An arginine on a surface loop of the target, Rpo4, a subunit of archaeal RNA polymerase from the TACK group, meets several side chains of the nanobody studied here. Nothing is measured in a lab: every structure is modelled, and every effect is judged by computation.

Target: MRKVLSEKEITLAEALELLKVEEESLDPLQRRTLEYLSKFSKIDGDVANRIVERLTQETSLLRREAIMIVNIMPSDPIEITSLFSSSKRYISKEEAEKVLSIIKEETSRGK

Starting nanobody: QVQLVESGGGLVQAGGSLRLSCAASGFTIIRVALYWYRQAPGKEREWVAAIDDDGDDTRYADSVKGRFTISRDNAKNTVYLQMNSLKPEDTAVYYCNVLLDYEDGDDEQYWGQGTQVTVSA

The two are predicted to dock like this:
């Protein structure tokens, strides 16, 4: 039986962990999709969740925005501001730098 | 159409208090992400406080935690910022801001014109 995801949005890393529990029941297309998405998940689900929690506590980001950041794992403040420029979402350079510092701290801790 | 009007700014001595108001029109503030930002001369606009759109949780920048409180009155369609224990570094133009979540996945932010807060030593 496929697990039902919760009401809250979850990170790619967390979703991949849930899907791996059911990997044997996946058809060939679903398995290829899982393999493709796994290449883009750069961190463990626990690390991803900690980053999301810190972003929503320490910055102006909403949970859905923090999940988008963690799914991409940007390395440069310009990548962060670019993610929101088309939606007219204001993210200052200082706030983008804080987002990166949180990512770096949590990925250094959880390796 | 969408309009935000801030009021309540002014000159106050350090240690004093002010309450800012932001009257919203053209939309309801119910389950909408609500923010206060501020901008001091020569600096970028910075986030101060938020009410989230999915749980009404409040969040604050480190520089204002324990001193500022964001709240809303849905019946008056109005957002507030209670500012206590004011410091000279709180001097800025304060902006009310709303993030509207459109069904096509495009969020947009709307800003008020701002209200000046000046804290004298």
């Amino acid at each position: 039986m496929r697990k039902v995801l919760s009401e809250k949005e979850i990170t790619l890393a967390e979703a991949l962990e849930l899907l791996k529990v059911e990997e044997e029941s996946l058809d060939p297309l679903q398995r290829r999709t899982l393999e493709y998405l796994s290449k883009f998940s750069k961190i463990d689900g626990d690390v991803a969740n900690r980053i999301v929690e810190r972003l929503t506590q320490e910055t102006s980001l909403l949970r859905r925005e923090a999940i988008m950041i963690v799914n991409i794992m940007p390395s440069d403040p310009i990548e962060i501001t670019s993610l929101f420029s088309s939606s007219k979402r204001y993210i200052s350079k200082e706030e983008a730098e804080k987002v990166l510092s949180i990512i770096k701290e949590e990925t250094s801790r959880g390796k | 159409q969408v309009q935000l009007v801030e009021s309540g700014g002014g000159l106050v001595q350090a240690g004093g208090s002010l309450r800012l108001s932001c009257a919203a029109s053209g939309f309801t503030i119910i389950r909408v992400a609500l923010y206060w930002y501020r901008q001091a001369p020569g600096k970028e606009r910075e986030w101060v406080a938020a009410i989230d759109d999915d749980g009404d949780d409040t969040r604050y920048a480190d520089s204002v935690k324990g001193r500022f409180t964001i709240s809303r009155d849905n019946a008056k369609n109005t957002v507030y910022l209670q500012m206590n224990s004011l410091k000279p570094e709180d001097t800025a133009v304060y902006y009310c801001n709303v993030l509207l979540d459109y069904e096509d996945g495009d969020d947009e932010q709307y800003w008020g014109q701002g209200t000046q807060v000046t804290v004298s030593a």

Both chains are numbered sequentially, without an antibody scheme. Changes are always in the binder, and each candidate is compared with the parent sequence, the best design so far.

What is your verdict on R59→V/D107→E: a help, a hindrance, or neither?

Result: A large predicted hindrance. In the parent sequence, R59 of CDR2 hydrogen-bonds to the backbone of target T56, T59 and L61, while D107 of CDR3 forms a salt bridge with target R64. Valine cannot make those side-chain bonds, but the candidate has no reliable pose, and neither change can be blamed alone.

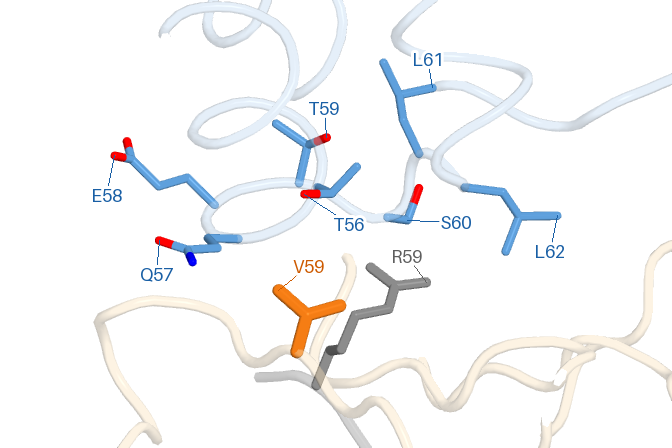
R59→V near target T56, T59 and L61, with the old side chain gray, the new one orange and target residues blue. These views use one predicted model apiece and draw its polar contacts as dashes; a bond that most other predictions lack is treated as absent in the text.

Which label fits D53→K: beneficial, detrimental, or neutral?

Result: Detrimental, as modelled. D53 in CDR2 pairs with target R64, whereas lysine finds no lasting partner, and binder D52 loses touch with target L62. A positive charge probably suits the arginine poorly.

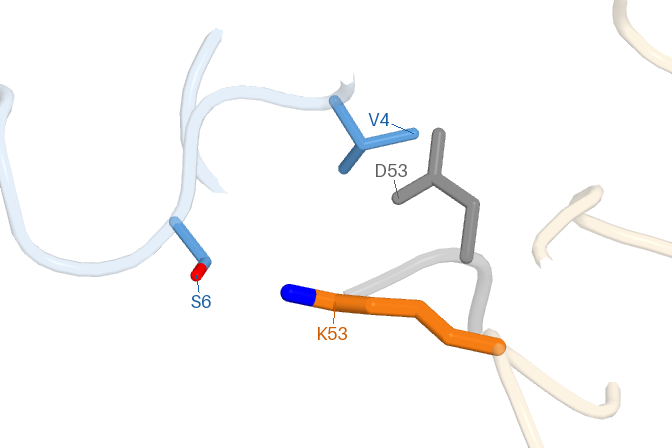
D53→K with target V4 and S6, the old binder laid onto the new pose.

Does A33→I cost us anything in binding?

Result: Yes, predicted binding is lost. Isoleucine at this CDR1 position still rests against target L62, but binder D52 loses that leucine and D53 loses target R64. The extra bulk may displace CDR2.

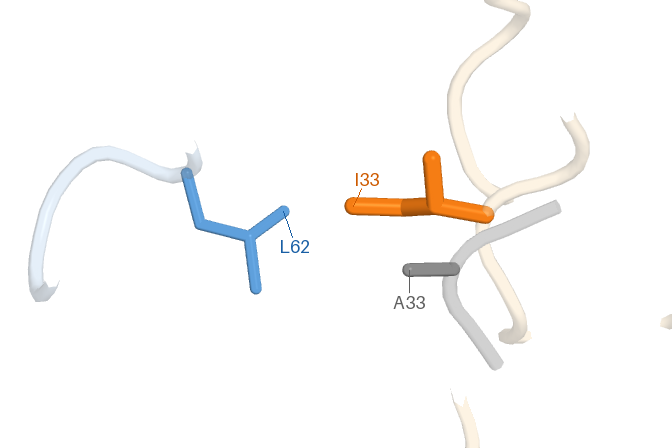
A33→I beside target L62.

Would you expect R59→P/L99→H to improve, impair, or maintain binding?

Result: It likely impairs it severely. Proline cannot donate R59's hydrogen bonds, and histidine puts a polar ring where L99 of CDR3 lies against target L62 and R89. With no dependable pose, either could be responsible.

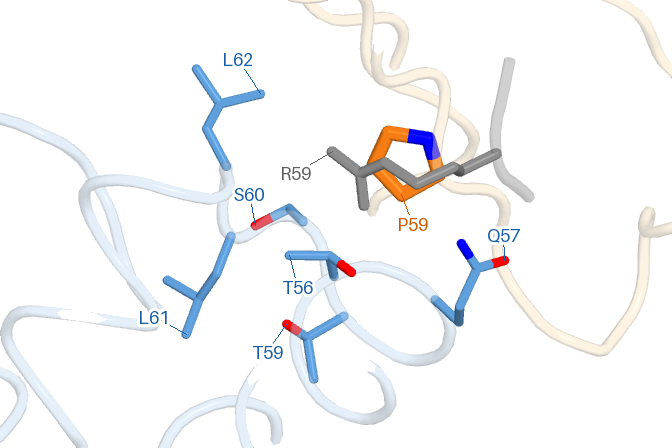
R59→P near target T56, T59 and L61.

Does D53→I represent an improvement?

Result: No, a predicted regression. Like lysine, isoleucine gives up the salt bridge to target R64 without a replacement, and binder D52 again leaves target L62. Since a neutral residue also fares worse, the acid itself seems valuable.

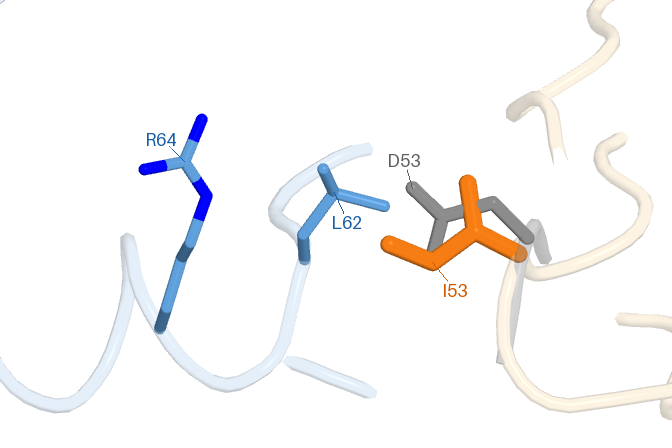
D53→I with target L62 and R64.

Is Y35→R/Q109→L a help, a hindrance, or neither?

Result: Neither, really, in the prediction. Y35 of CDR1 hydrogen-bonds to target R89 and the backbone of S60. Arginine keeps the S60 bond and pairs with target E65, but brings positive charge near R89. In CDR3, leucine loses Q109's bond to the backbone of target Y90 and only grazes K88 and Y90. Gains and losses may cancel, and the parent sequence stays.

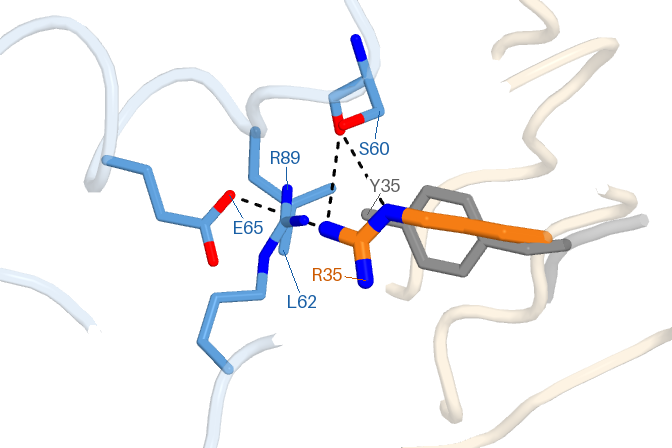
Y35→R among target S60, E65 and R89.

Is Y35→K/D101→S beneficial, detrimental, or neutral?

Result: Strongly detrimental, by prediction. Lysine replaces the tyrosine linking target S60 and R89, and serine removes a CDR3 acid that only brushes target R64. The model cannot place this candidate with confidence, so contacts cannot explain the drop.

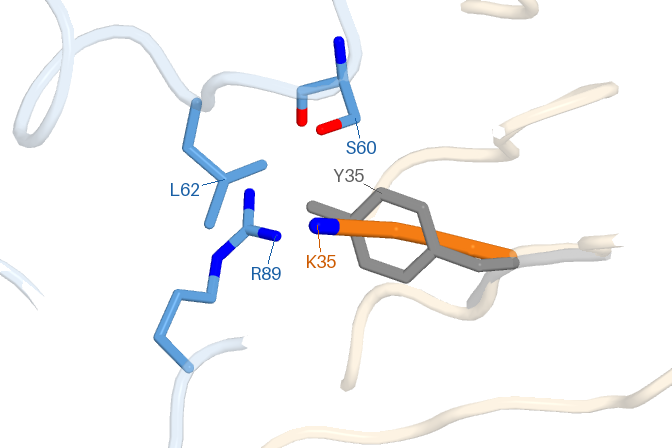
Y35→K with target S60, L62 and R89, the variant laid onto the earlier design's pose.

Is there a binding cost to R59→K/L99→A?

Result: Yes, a heavy predicted loss. Lysine preserves the charge at 59, while alanine removes most of the side chain that meets target L62 and R89. That makes alanine the likelier cause, though there is no trustworthy pose and the changes come together.

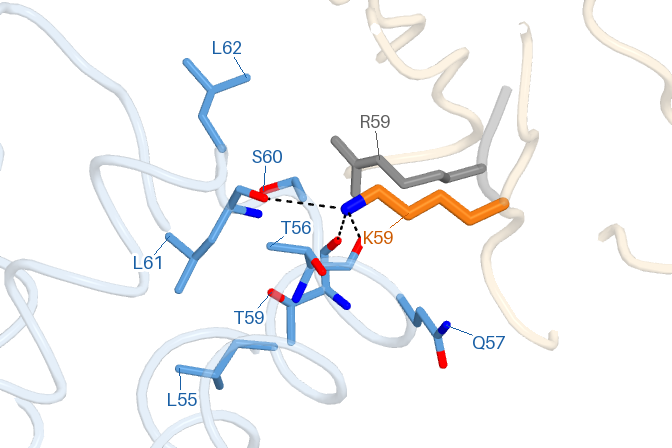
R59→K near target T56, T59 and L61.

What is your estimate for D107→Y: improves, impairs, or maintains binding?

Result: Likely improves. The aspartate pairs with target R64 but sits near the like charge of E65. Tyrosine instead hydrogen-bonds to E65 and lies against E65, S87 and R89. Relieving the repulsion and covering more surface apparently outweigh the lost salt bridge. D107→Y enters the parent sequence.

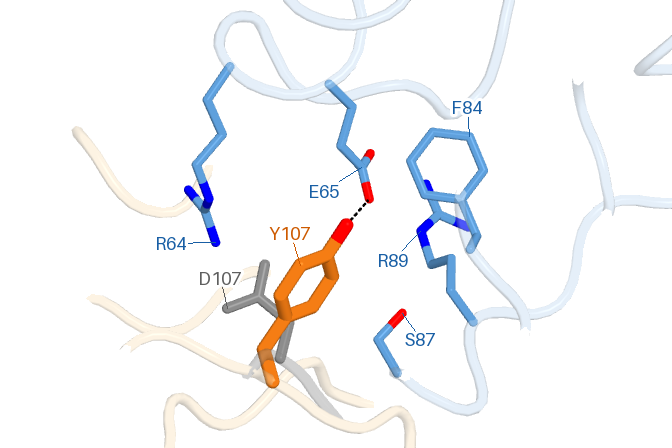
D107→Y among target R64, E65, S87 and R89.

Is the L99→E variant an improvement?

Result: No, a large predicted regression, with no credible pose. An acid might seem a good partner for target R89, but this single change suggests that the position needs leucine's nonpolar surface more than an opposite charge.

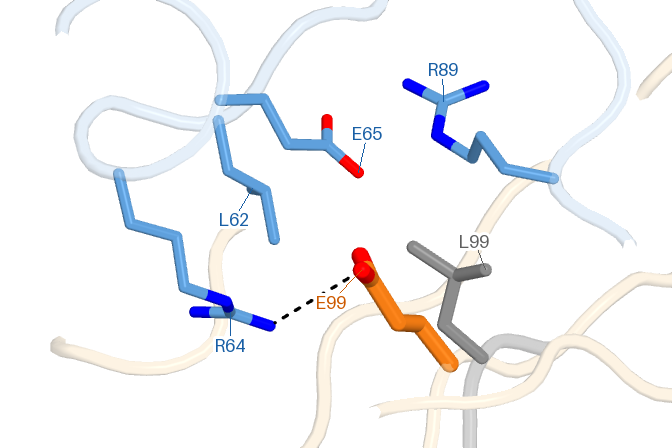
L99→E with target L62, R64, E65 and R89.

How would you judge G55→D/G105→L: help, hindrance, or neither?

Result: A predicted help. Neither glycine holds a steady contact, nor does the new D55 in CDR2. L105 in CDR3, however, settles against target R64 and M68, where arginine's carbon stem and methionine offer nonpolar surface. Leucine is the plausible contributor, though it is not tested alone. Both changes are carried forward.

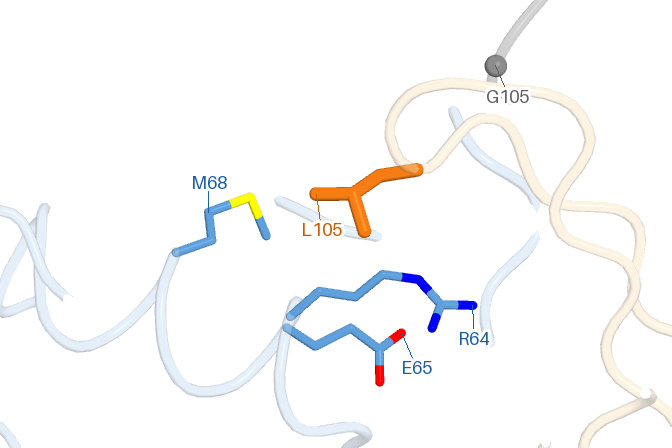
G105→L with target R64, E65 and M68, the old binder laid onto the new pose.

Choose one label for L99→D: beneficial, detrimental, or neutral?

Result: Highly detrimental in the model. Leucine's contact with target R89 gives way to an acid close to target E65, and binder Y35 loses its bond to target S60. Repulsion may add to the loss of nonpolar contact shared by every replacement here.

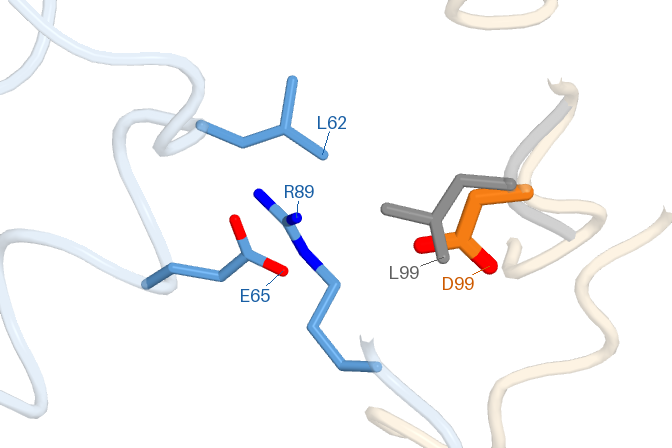
L99→D among target L62, E65 and R89.

Does Y35→W/R59→K cost any binding?

Result: No cost; predicted binding holds. Tryptophan keeps the bond to target S60 and reaches L62, though it drops the bond to R89. Lysine still bonds to the backbone of target T56, T59 and L61, which further implicates alanine in R59→K/L99→A. The parent sequence is unchanged.

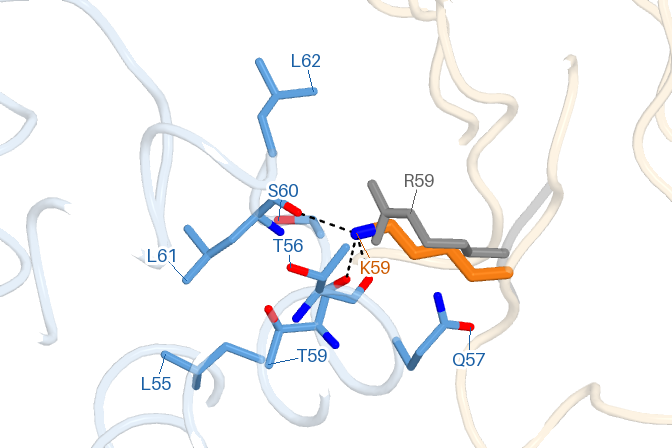
R59→K alongside target T56, Q57, T59, S60 and L61.

Do you expect L105→N/Q109→Y to improve, impair, or maintain binding?

Result: It likely impairs it greatly. Asparagine gives up leucine's hold on target R64 and M68. Y109 makes new hydrogen bonds to target E65, S87 and R89, but no longer engages Y90, and binder Y35 loses its bond to target S60. New bonds evidently need not repay lost contacts, though the blame cannot be divided.

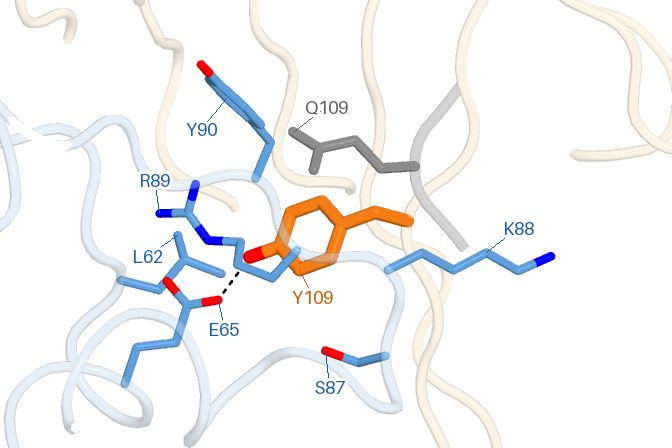
Q109→Y among target E65, S87, K88, R89 and Y90.

Does A33→L improve on the parent sequence?

Result: No, a steep predicted regression. Leucine meets target R64 instead of L62, the pose shifts, and binder D53 loses its salt bridge. As with isoleucine, the space seems too tight for a larger residue.

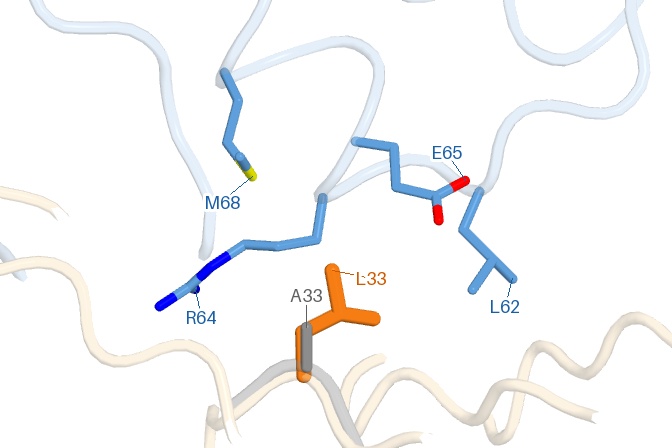
A33→L with target L62, R64, E65 and M68, the old binder laid onto the new pose.

Your verdict on A33→I/Y35→R: help, hindrance, or neither?

Result: A major predicted hindrance. I33 still touches target L62 and R35 still bonds to S60, but R35 sits near target R89 without its earlier salt bridge to E65. Framework E44 also loses contacts with target K93 and E94. Crowding and repulsion may both contribute.

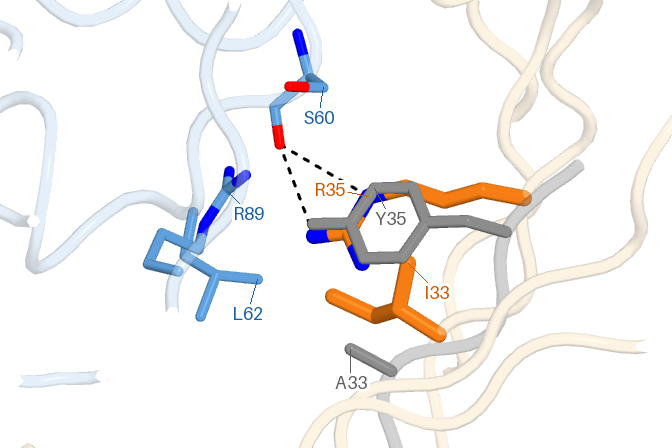
A33→I/Y35→R with target S60, L62 and R89.

Which label suits A33→F/D101→F: beneficial, detrimental, or neutral?

Result: Detrimental, by prediction. Both rings touch target L62, and F101 also meets R64. However, D101 forms a salt bridge with R64 in the current parent sequence, and that disappears along with the one from binder D53. Added nonpolar contact seems not to compensate.

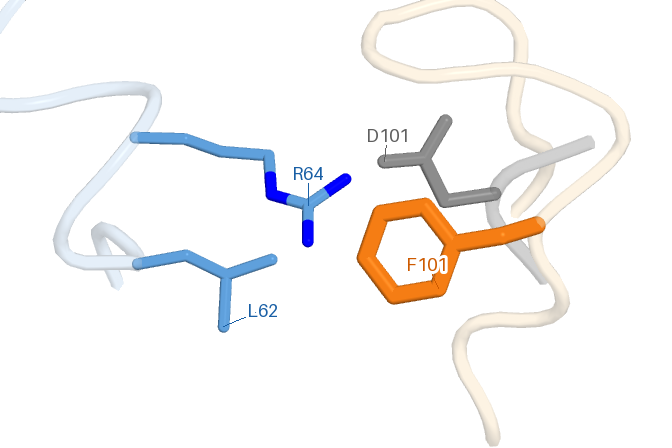
D101→F beside target L62 and R64.

Does D57→T/Q109→E cost us any binding?

Result: No, it gains predicted binding. Position 57 in CDR2 has no steady contact before or after. E109 retains glutamine's contacts with target R89 and Y90, while binder L105 and Y107 gain backbone bonds to target S87. An acid may suit the positive neighbourhood of K88 and R89, but neither change is isolated. Both join the parent sequence.

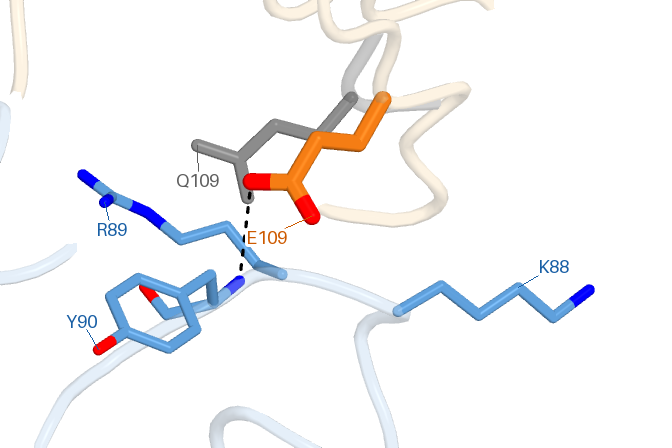
Q109→E beside target K88, R89 and Y90.

Would you estimate that R59→T improves, impairs, or maintains binding?

Result: Likely maintains. Threonine loses all of arginine's bonds to the target backbone and touches Q57 instead, while framework W47 gains contact with target E58. Those bonds therefore look dispensable in this background, despite their prominence. The parent sequence keeps R59.

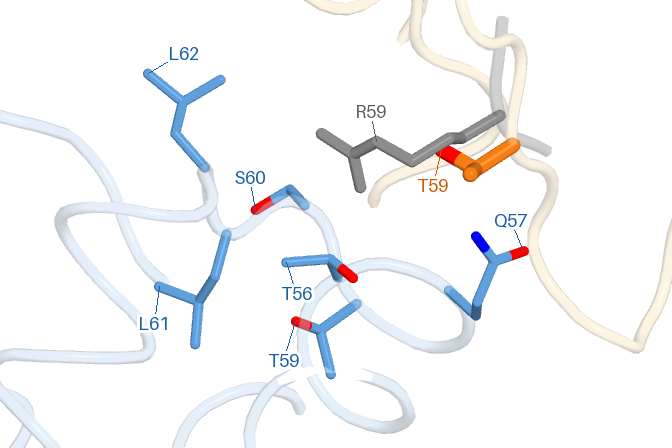
R59→T near target T56, Q57, T59 and L61.

The best design carries G55→D/D57→T/G105→L/D107→Y/Q109→E. It is predicted to bind far better than the start, with a confidently modelled interface.

Final nanobody: QVQLVESGGGLVQAGGSLRLSCAASGFTIIRVALYWYRQAPGKEREWVAAIDDDDDTTRYADSVKGRFTISRDNAKNTVYLQMNSLKPEDTAVYYCNVLLDYEDLDYEEYWGQGTQVTVSA

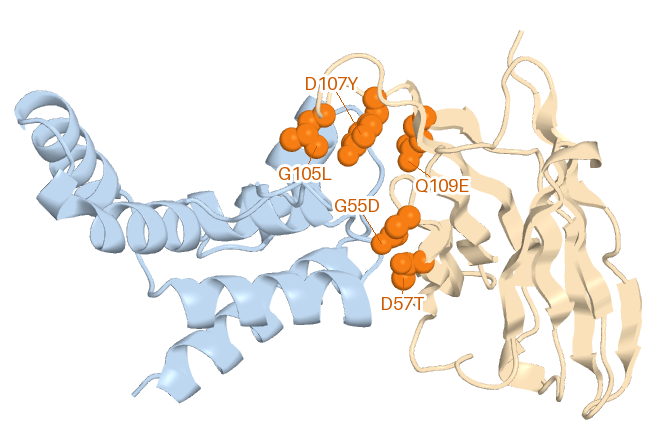
The whole final complex, with the target pale blue, the binder pale orange and side chains that differ from the start as orange spheres.

The predictions favor a binder that surrounds target R89 with nonpolar and aromatic side chains. Keep leucine at binder position 99, where every replacement accompanies a large predicted loss, and use tyrosine at 107, which covers R89 and bonds to target E65. Glutamate at 109 and leucine at 105, the latter against target R64 and M68, are favored too, though each arrives with a second change. Framework Y37, R45 and W111 meet target Y90, and W47 meets T59 and S60, but these binder positions are untested.

Near target L62 and R64, the models prefer a small alanine at binder 33 and an aspartate at 53, and probably one at 101. Binder 59 accepts threonine, and 35 tolerates tryptophan or arginine in certain pairings. Avoid bulk at 33, acids at 99, and losing the charge at 53. Judge any new contact by what it displaces elsewhere.